A proline set among three phenylalanines is the most distinctive feature of the site examined here, which lies on the Addiction module toxin, RelE/StbE family, from Parcubacteria group. Toxins of the RelE family are best known as ribonucleases that cut messenger RNA on the ribosome. Around that greasy, aromatic stretch the target also presents charged side chains of both signs, so a binder had to satisfy hydrophobic and electrostatic demands side by side. The binder was a minibinder of 87 residues. Single substitutions were made in it one after another, each judged against the best design so far, here called the baseline. All structures and outcomes below are computed predictions; no effect has been checked at the bench, and whether any of these designs binds is unknown.

Target sequence: MIEQSNYFPFFSEKLKRVLKKLEKKDRQALRQIEEQINKILNNPETGKPLRYDMKQLRRVHIGSFVLVYKILGNEIRFLDFDHHDKVYKVKS
Starting binder sequence: MTDEEIIRYWIGSLAHNMNKLLEELFRRRPGPRAQRRVEREVLRLYRESARELERELRRLLRRGVRSPVAFAAIVERLVLRAARRFD

This is the structural model for those sequences.
Amino acid sequence: MIEQSNYFPFFSEKLKRVLKKLEKKDRQALRQIEEQINKILNNPETGKPLRYDMKQLRRVHIGSFVLVYKILGNEIRFLDFDHHDKVYKVKS
Amino acid sequence: MTDEEIIRYWIGSLAHNMNKLLEELFRRRPGPRAQRRVEREVLRLYRESARELERELRRLLRRGVRSPVAFAAIVERLVLRAARRFD
């Protein structure tokens, strides 16, 4: 039996594409997102619930943009990073 | 997070995924002796992969790379490599 940590990350393909573009276009934004991801991995409650009726979906703001993730048992799923106007149209 | 906290976290992620590999291999319903052999081999591969993961993480951290996506990709690669040993 192998020891396990408390939380395990998953990065959606949508998020990976966004981060790859930022690596070329805006390194400062990328560093801010990476900092928030590390903070969330250490403390999953960092972000606020996205909606009251979907308590597993959480978000943090980075300027006018939003990093969306959810906590699913001992997994943390990082789902999207986009402008807040667009994020609130994402359906569960 | 300190460098050591990052390394500990991602070693834990590797362990989690290696346990999932072990569970998948046990779904093939091996006999008791084969089950013990599989468990020993997965543990050996975990230890080998954990040493490699730590080396890779320290290399990236020394270069100032603190990308959780890059770290997760290394874990995925190591787990897939380990899984191929049982094809």

On the target, the aromatic stretch is Phe8, Pro9, Phe10 and Phe11, in a strand, with Glu75 and Arg77 also on strands. Helices contribute Glu13, Lys16, Leu19, Glu34, Ile37, Asn38 and Leu41, and loops contribute Met1, Asn6, Tyr7 and Asn74. The starting binder could not be placed on this surface with confidence, so it served as a baseline without dependable contacts.

The first substitution was Leu43Ile, in helix 2 of the binder. Against the baseline, the variant was predicted to be about equivalent. No reliable contact could be assigned to Leu43 beforehand, and Ile43 was modelled making only a marginal contact with target Ile2. Both side chains are aliphatic and of the same size, which probably explains why so little changed. Leu43 was retained.

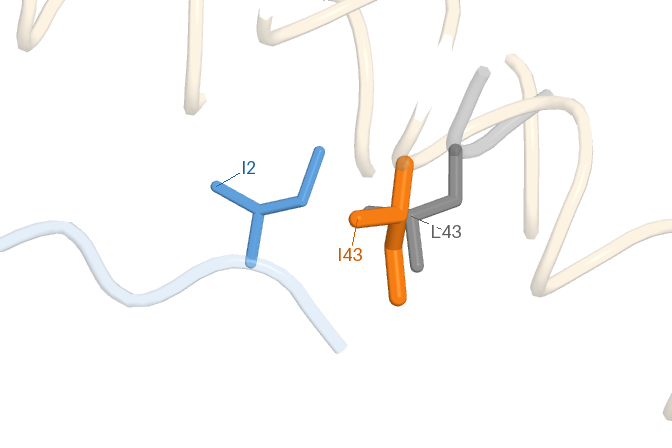
Close-up of Leu43Ile, with the old binder side chain in gray, the new one in orange and target residue Ile2 in blue. Throughout, dashed lines are the polar contacts of just the one model drawn; the discussion ignores those that don't recur across predictions.

Ala72Pro came next, in helix 3 of the binder. For the binder in complex with the target, it was predicted to be an affinity-reducing change. Neither Ala72 nor Pro72 had a contact that could be trusted, so the interface itself offered no explanation. Proline lacks the backbone hydrogen that helices use for their internal hydrogen bonds, and a disturbed helix 3 is the likelier cause. The baseline kept Ala72.

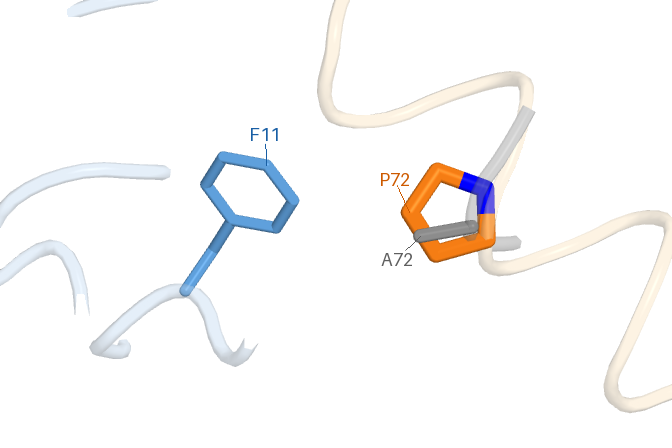
Close-up of the Ala72Pro substitution in the binder, with target residue Phe11 drawn.

Val69Ala, also in helix 3, shortened an aliphatic side chain to a single methyl group. All told, the variant was predicted to bind the target more weakly. The contacts of residue 69 could not be resolved in either model, so the result rested on the prediction alone. Lost hydrophobic bulk is a reasonable inference. Val69 stayed in the baseline.

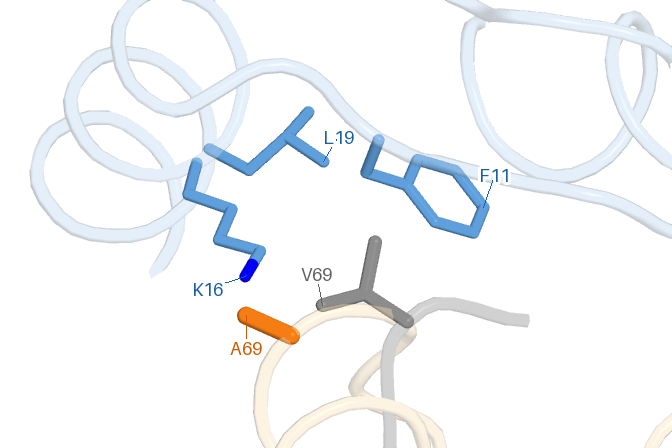
Close-up of the Val69Ala substitution in the binder, with target residues Phe11, Lys16 and Leu19 drawn.

The same position was then given a negative charge, as Val69Glu. Against the baseline, this variant was predicted to be worse. Again no dependable contact was available for either side chain. Glutamate is not short of bulk, so size alone would not account for both results at this position; the loss of a nonpolar, branched side chain would fit each of them. Val69 was kept once more.

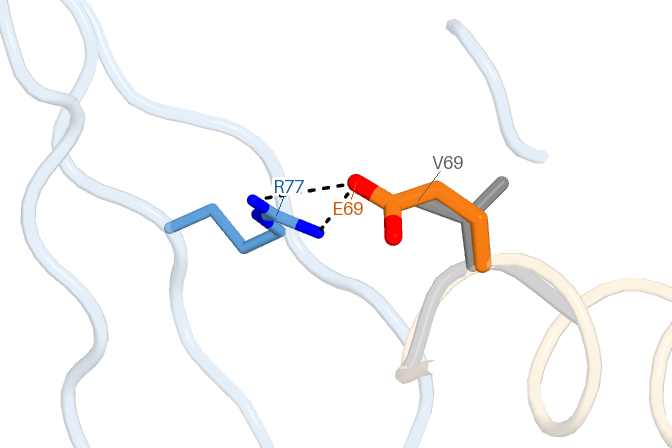
Close-up of the Val69Glu substitution, with the old binder laid onto the new pose and target residue Arg77 drawn.

His16Lys altered helix 1 of the binder, replacing an aromatic ring that is often neutral with a long, positively charged chain. For the binder in complex with the target, it was predicted to be an affinity-neutral change. Neither His16 nor Lys16 of the binder could be given a reliable contact, and the models therefore did not show why the two were interchangeable in this background. The baseline retained His16.

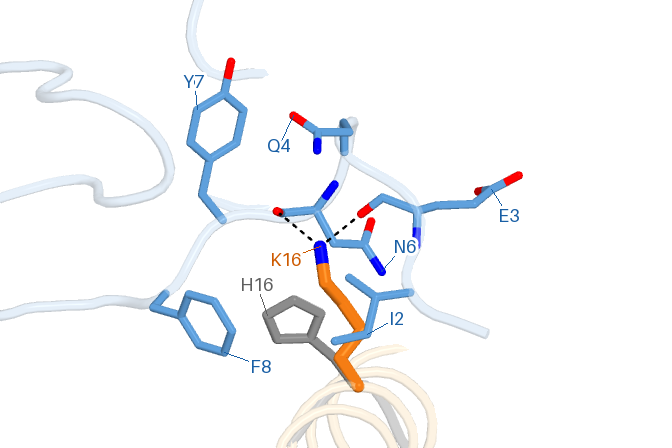
Close-up of the His16Lys substitution, with the old binder laid onto the new pose and target residues Ile2, Glu3, Gln4, Asn6, Tyr7 and Phe8 drawn.

Ser13Phe, one helical turn before His16, exchanged a small polar side chain for a large aromatic one. All told, the variant was predicted to bind the target more strongly. Ser13 had no contact that could be relied on, whereas Phe13 was modelled lying against target Phe8 and Pro9. An aromatic ring is well suited to such a nonpolar surface, and burying it there probably accounts for the gain. Phe13 was carried forward into the new baseline.

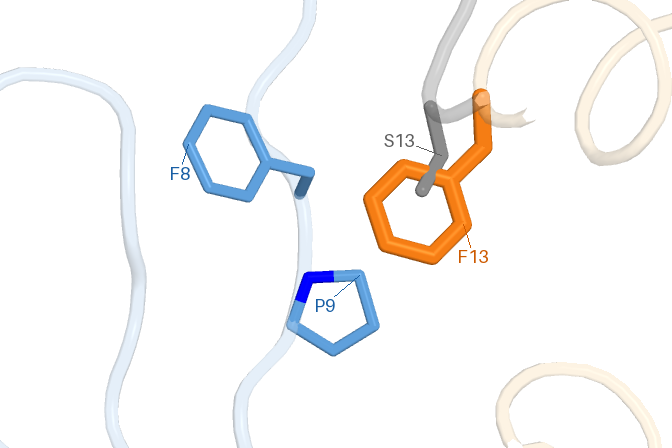
Close-up of the Ser13Phe substitution in the binder, with target residues Phe8 and Pro9 drawn.

Tyr9His changed a neighbouring aromatic position in helix 1. Against the baseline, the variant was predicted to be worse. In the baseline model, the side chain of Tyr9 formed a hydrogen bond to the backbone of target Tyr7 and rested on target Leu41. His9 kept only light contact with target Asn6, Tyr7 and Leu41, and the hydrogen bond was gone. Histidine has a smaller, more polar ring, which may be why it could not replace tyrosine's combination of hydrophobic surface and hydroxyl group. Tyr9 remained.

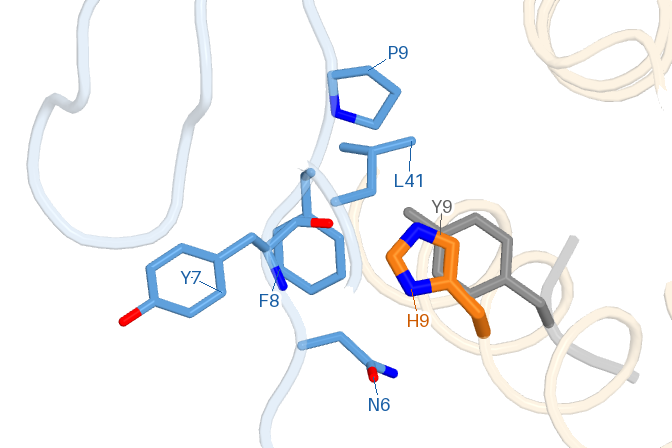
Close-up of the Tyr9His substitution in the binder, with target residues Asn6, Tyr7, Phe8, Pro9 and Leu41 drawn.

Phe13Ile asked whether an aliphatic side chain could serve where the phenylalanine had been introduced. For the binder in complex with the target, it was predicted to be an affinity-reducing change. Phe13 had rested on target Phe8 and Pro9; with Ile13 the binder's placement was no longer dependable, and no contact could be assigned. Isoleucine is hydrophobic but smaller and not aromatic, so hydrophobicity alone was apparently not enough here. The baseline kept Phe13.

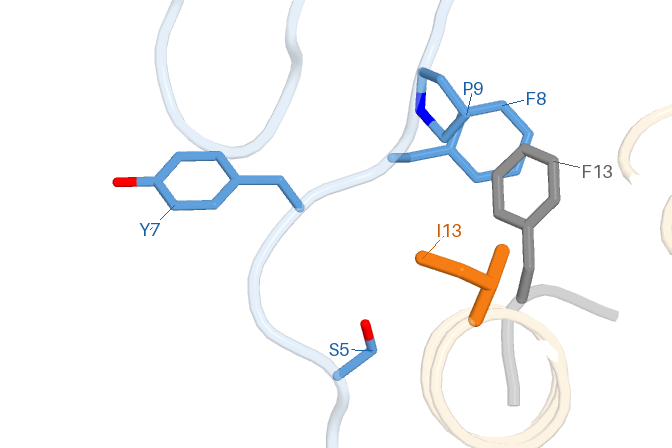
Close-up of the Phe13Ile substitution in the binder, with target residues Ser5, Tyr7, Phe8 and Pro9 drawn.

Ile11Glu replaced a hydrophobic residue of helix 1 with an acidic one. All told, the variant was predicted to bind the target no differently. Residue 11 had no lasting contact with the target in either form, which is consistent with its tolerance of so large a change in polarity. A hydrogen bond between binder Ser67 and target Glu34 did appear in the variant's model, but it brought no predicted advantage. Ile11 was retained.

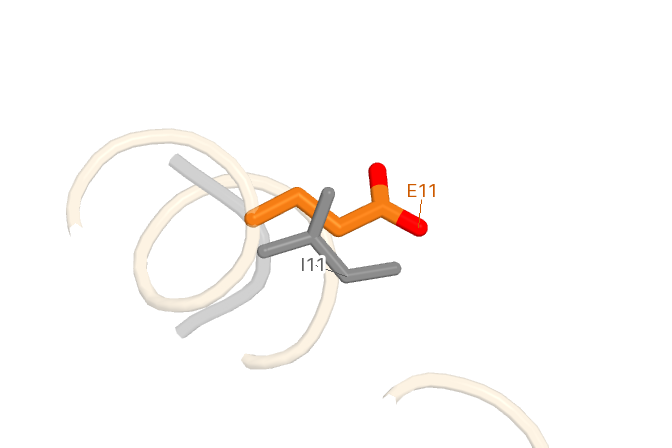
Close-up of the Ile11Glu substitution in the binder, with no target residue near enough to be drawn.

Val69Arg returned to helix 3, this time with a long, positively charged side chain. Against the baseline, the variant was predicted to be far worse. By this stage Val69 was modelled against target Phe11 and the side chain of target Lys16. With Arg69, a trustworthy placement of the binder was lost, and those contacts with it. As with alanine and glutamate, the change removed a compact, branched hydrophobic group, an explanation that fits all three variants at this position. Val69 was kept.

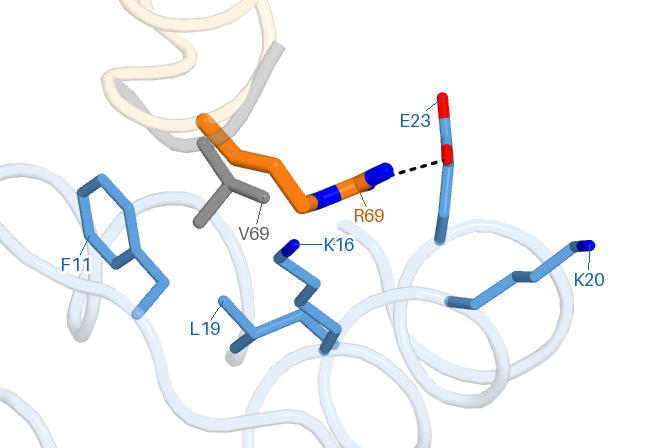
Close-up of the Val69Arg substitution in the binder, with target residues Phe11, Lys16, Leu19, Lys20 and Glu23 drawn.

Ser67Tyr enlarged a side chain in the loop just before helix 3. For the binder in complex with the target, it was predicted to be an affinity-reducing change. Ser67 had made only slight contact with target Glu34, while Tyr67 lay more fully against it. Salt bridges also appeared elsewhere, from binder Lys20 to target Glu75 and from binder Glu76 to target Lys16. The contacts thus looked richer although the prediction was poorer, and they do not explain the outcome. Ser67 stayed in place.

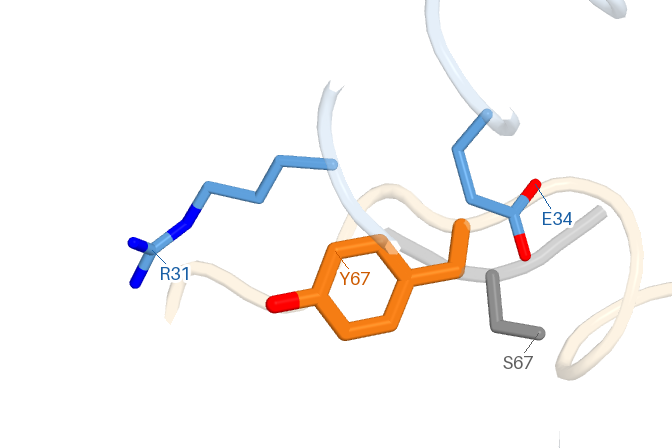
Close-up of the Ser67Tyr substitution in the binder, with target residues Arg31 and Glu34 drawn.

Asn17Ser made a small change in helix 1, from one polar side chain to a shorter one. All told, the variant was predicted to bind the target more strongly. Residue 17 had no lasting contact with the target before or after, so any benefit was indirect. Elsewhere in the model, Phe13 now also reached target Phe10, His16 formed a hydrogen bond with target Glu75, and Lys20 formed a salt bridge with the same glutamate. These gains are in keeping with the better prediction, but how residue 17 would bring them about was not evident. Ser17 joined Phe13 in the new baseline.

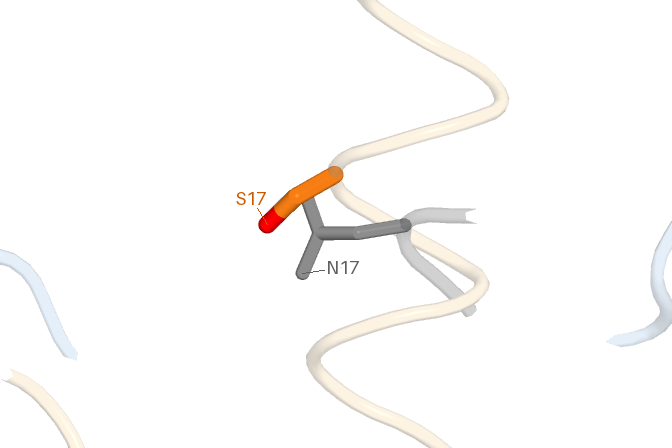
Close-up of the Asn17Ser substitution in the binder, with no target residue near enough to be drawn.

Phe13Trp tested a larger aromatic side chain at position 13. Against the baseline, the variant was predicted to be far worse. Trp13 still lay against target Phe8 and Pro9 but no longer against Phe10, and the binder shifted on the target. Tyr9 and Trp10 of the binder came to rest on target Leu41, and binder Pro68 on target Phe11. In exchange, Tyr9 lost its packing against target Phe8, and both His16 and Lys20 lost their polar links to target Glu75. The greater size of tryptophan may have forced the shift. Phe13 was retained.

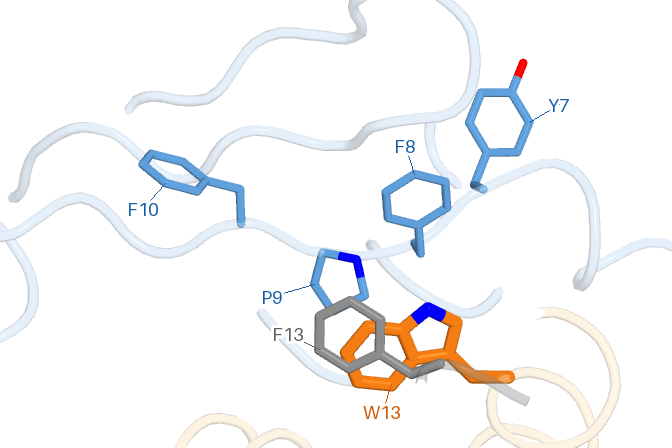
Close-up of the Phe13Trp substitution in the binder, with target residues Tyr7, Phe8, Pro9 and Phe10 drawn.

Lys20Arg, further along helix 1, preserved the positive charge but changed the group that carries it. For the binder in complex with the target, it was predicted to be an affinity-enhancing change. Lys20 had formed a salt bridge with target Glu75 despite lying near the similarly charged target Arg77. Arg20 kept both features and additionally lay against target Phe10 and the side chain of Glu75. Arginine's broader, flat charged group can cover a neighbouring ring while pairing with an acid, which probably favoured it. Arg20 entered the baseline.

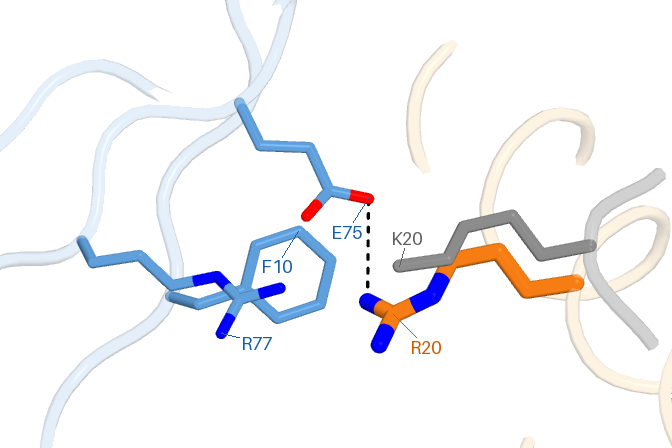
Close-up of the Lys20Arg substitution in the binder, with target residues Phe10, Glu75 and Arg77 drawn.

Pro68Val fell at the start of helix 3. All told, the variant was predicted to bind the target more strongly. Both Pro68 and Val68 rested on target Glu34 and Ile37, so the nonpolar contact was preserved rather than created. The difference in the model was next door, where the backbone of Val69 gained a hydrogen bond to target Glu34; that added bond may account for the improvement. Val68 was carried forward.

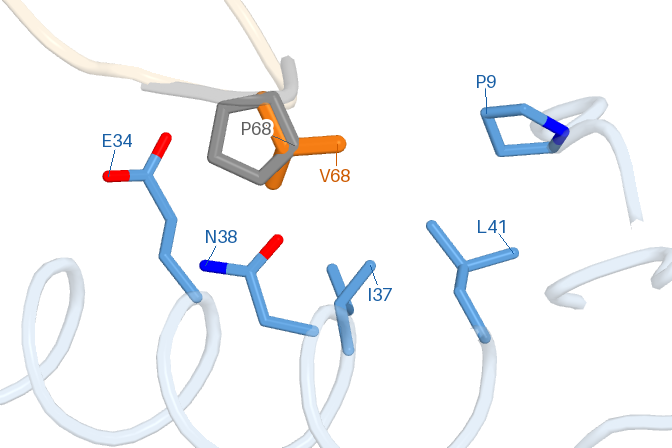
Close-up of the Pro68Val substitution in the binder, with target residues Pro9, Glu34, Ile37, Asn38 and Leu41 drawn.

Glu5Ile replaced an acidic residue near the start of helix 1 with a hydrophobic one. Against the baseline, the variant was predicted to be about equivalent. Glu5 had no lasting contact, whereas Ile5 lay against target Glu3, and binder Tyr9 gained packing against target Ile2 and Ser5. A nonpolar side chain has little to gain from a charged glutamate, which may be why the extra contact did not count. Glu5 was retained.

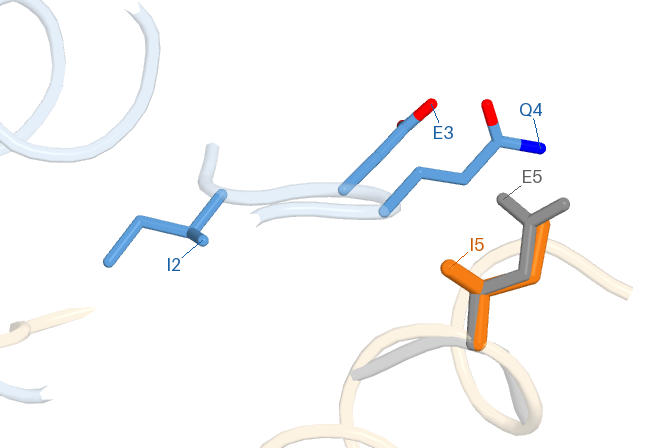
Close-up of the Glu5Ile substitution in the binder, with target residues Ile2, Glu3 and Gln4 drawn.

The best design overall therefore combined Ser13Phe, Asn17Ser, Lys20Arg and Pro68Val, and was predicted to be far better than the starting binder.

Final binder sequence: MTDEEIIRYWIGFLAHSMNRLLEELFRRRPGPRAQRRVEREVLRLYRESARELERELRRLLRRGVRSVVAFAAIVERLVLRAARRFD

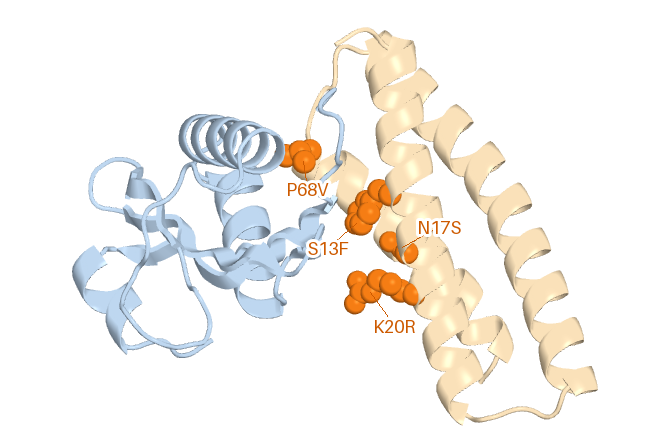
The whole final complex, with the target in pale blue, the binder in pale orange and the side chains that differ from the starting design as orange spheres.

Unlike the starting design, the final binder was placed on the target with confidence. The predictions favor a helix 1 that sets aromatic side chains on the target's Phe8 to Phe10 stretch. Position 13 carries much of this and calls for phenylalanine: serine and isoleucine were predicted to be weaker, and tryptophan much weaker. Position 9 favors tyrosine, which combines packing with a hydrogen bond to the backbone of target Tyr7. Position 20 favors arginine, which pairs with target Glu75 and covers Phe10. His16 also reaches Glu75 in the final model, although lysine was predicted equal there before that contact appeared.

From helix 3, position 69 needs valine's compact, branched, nonpolar side chain against the helical face around target Leu19 and Glu34; alanine, glutamate and arginine all fared worse. Valine is favored over proline at position 68, beside target Glu34 and Ile37. Serine at position 67 suits Glu34 better than tyrosine, for reasons the contacts leave open, and the gain from serine at position 17 is likewise indirect. What the predictions advise against is proline at position 72 within helix 3, charge at position 69, and oversized or merely aliphatic replacements for Phe13. Positions 5, 11 and 43 tolerated the single change tried at each, and offered little to gain.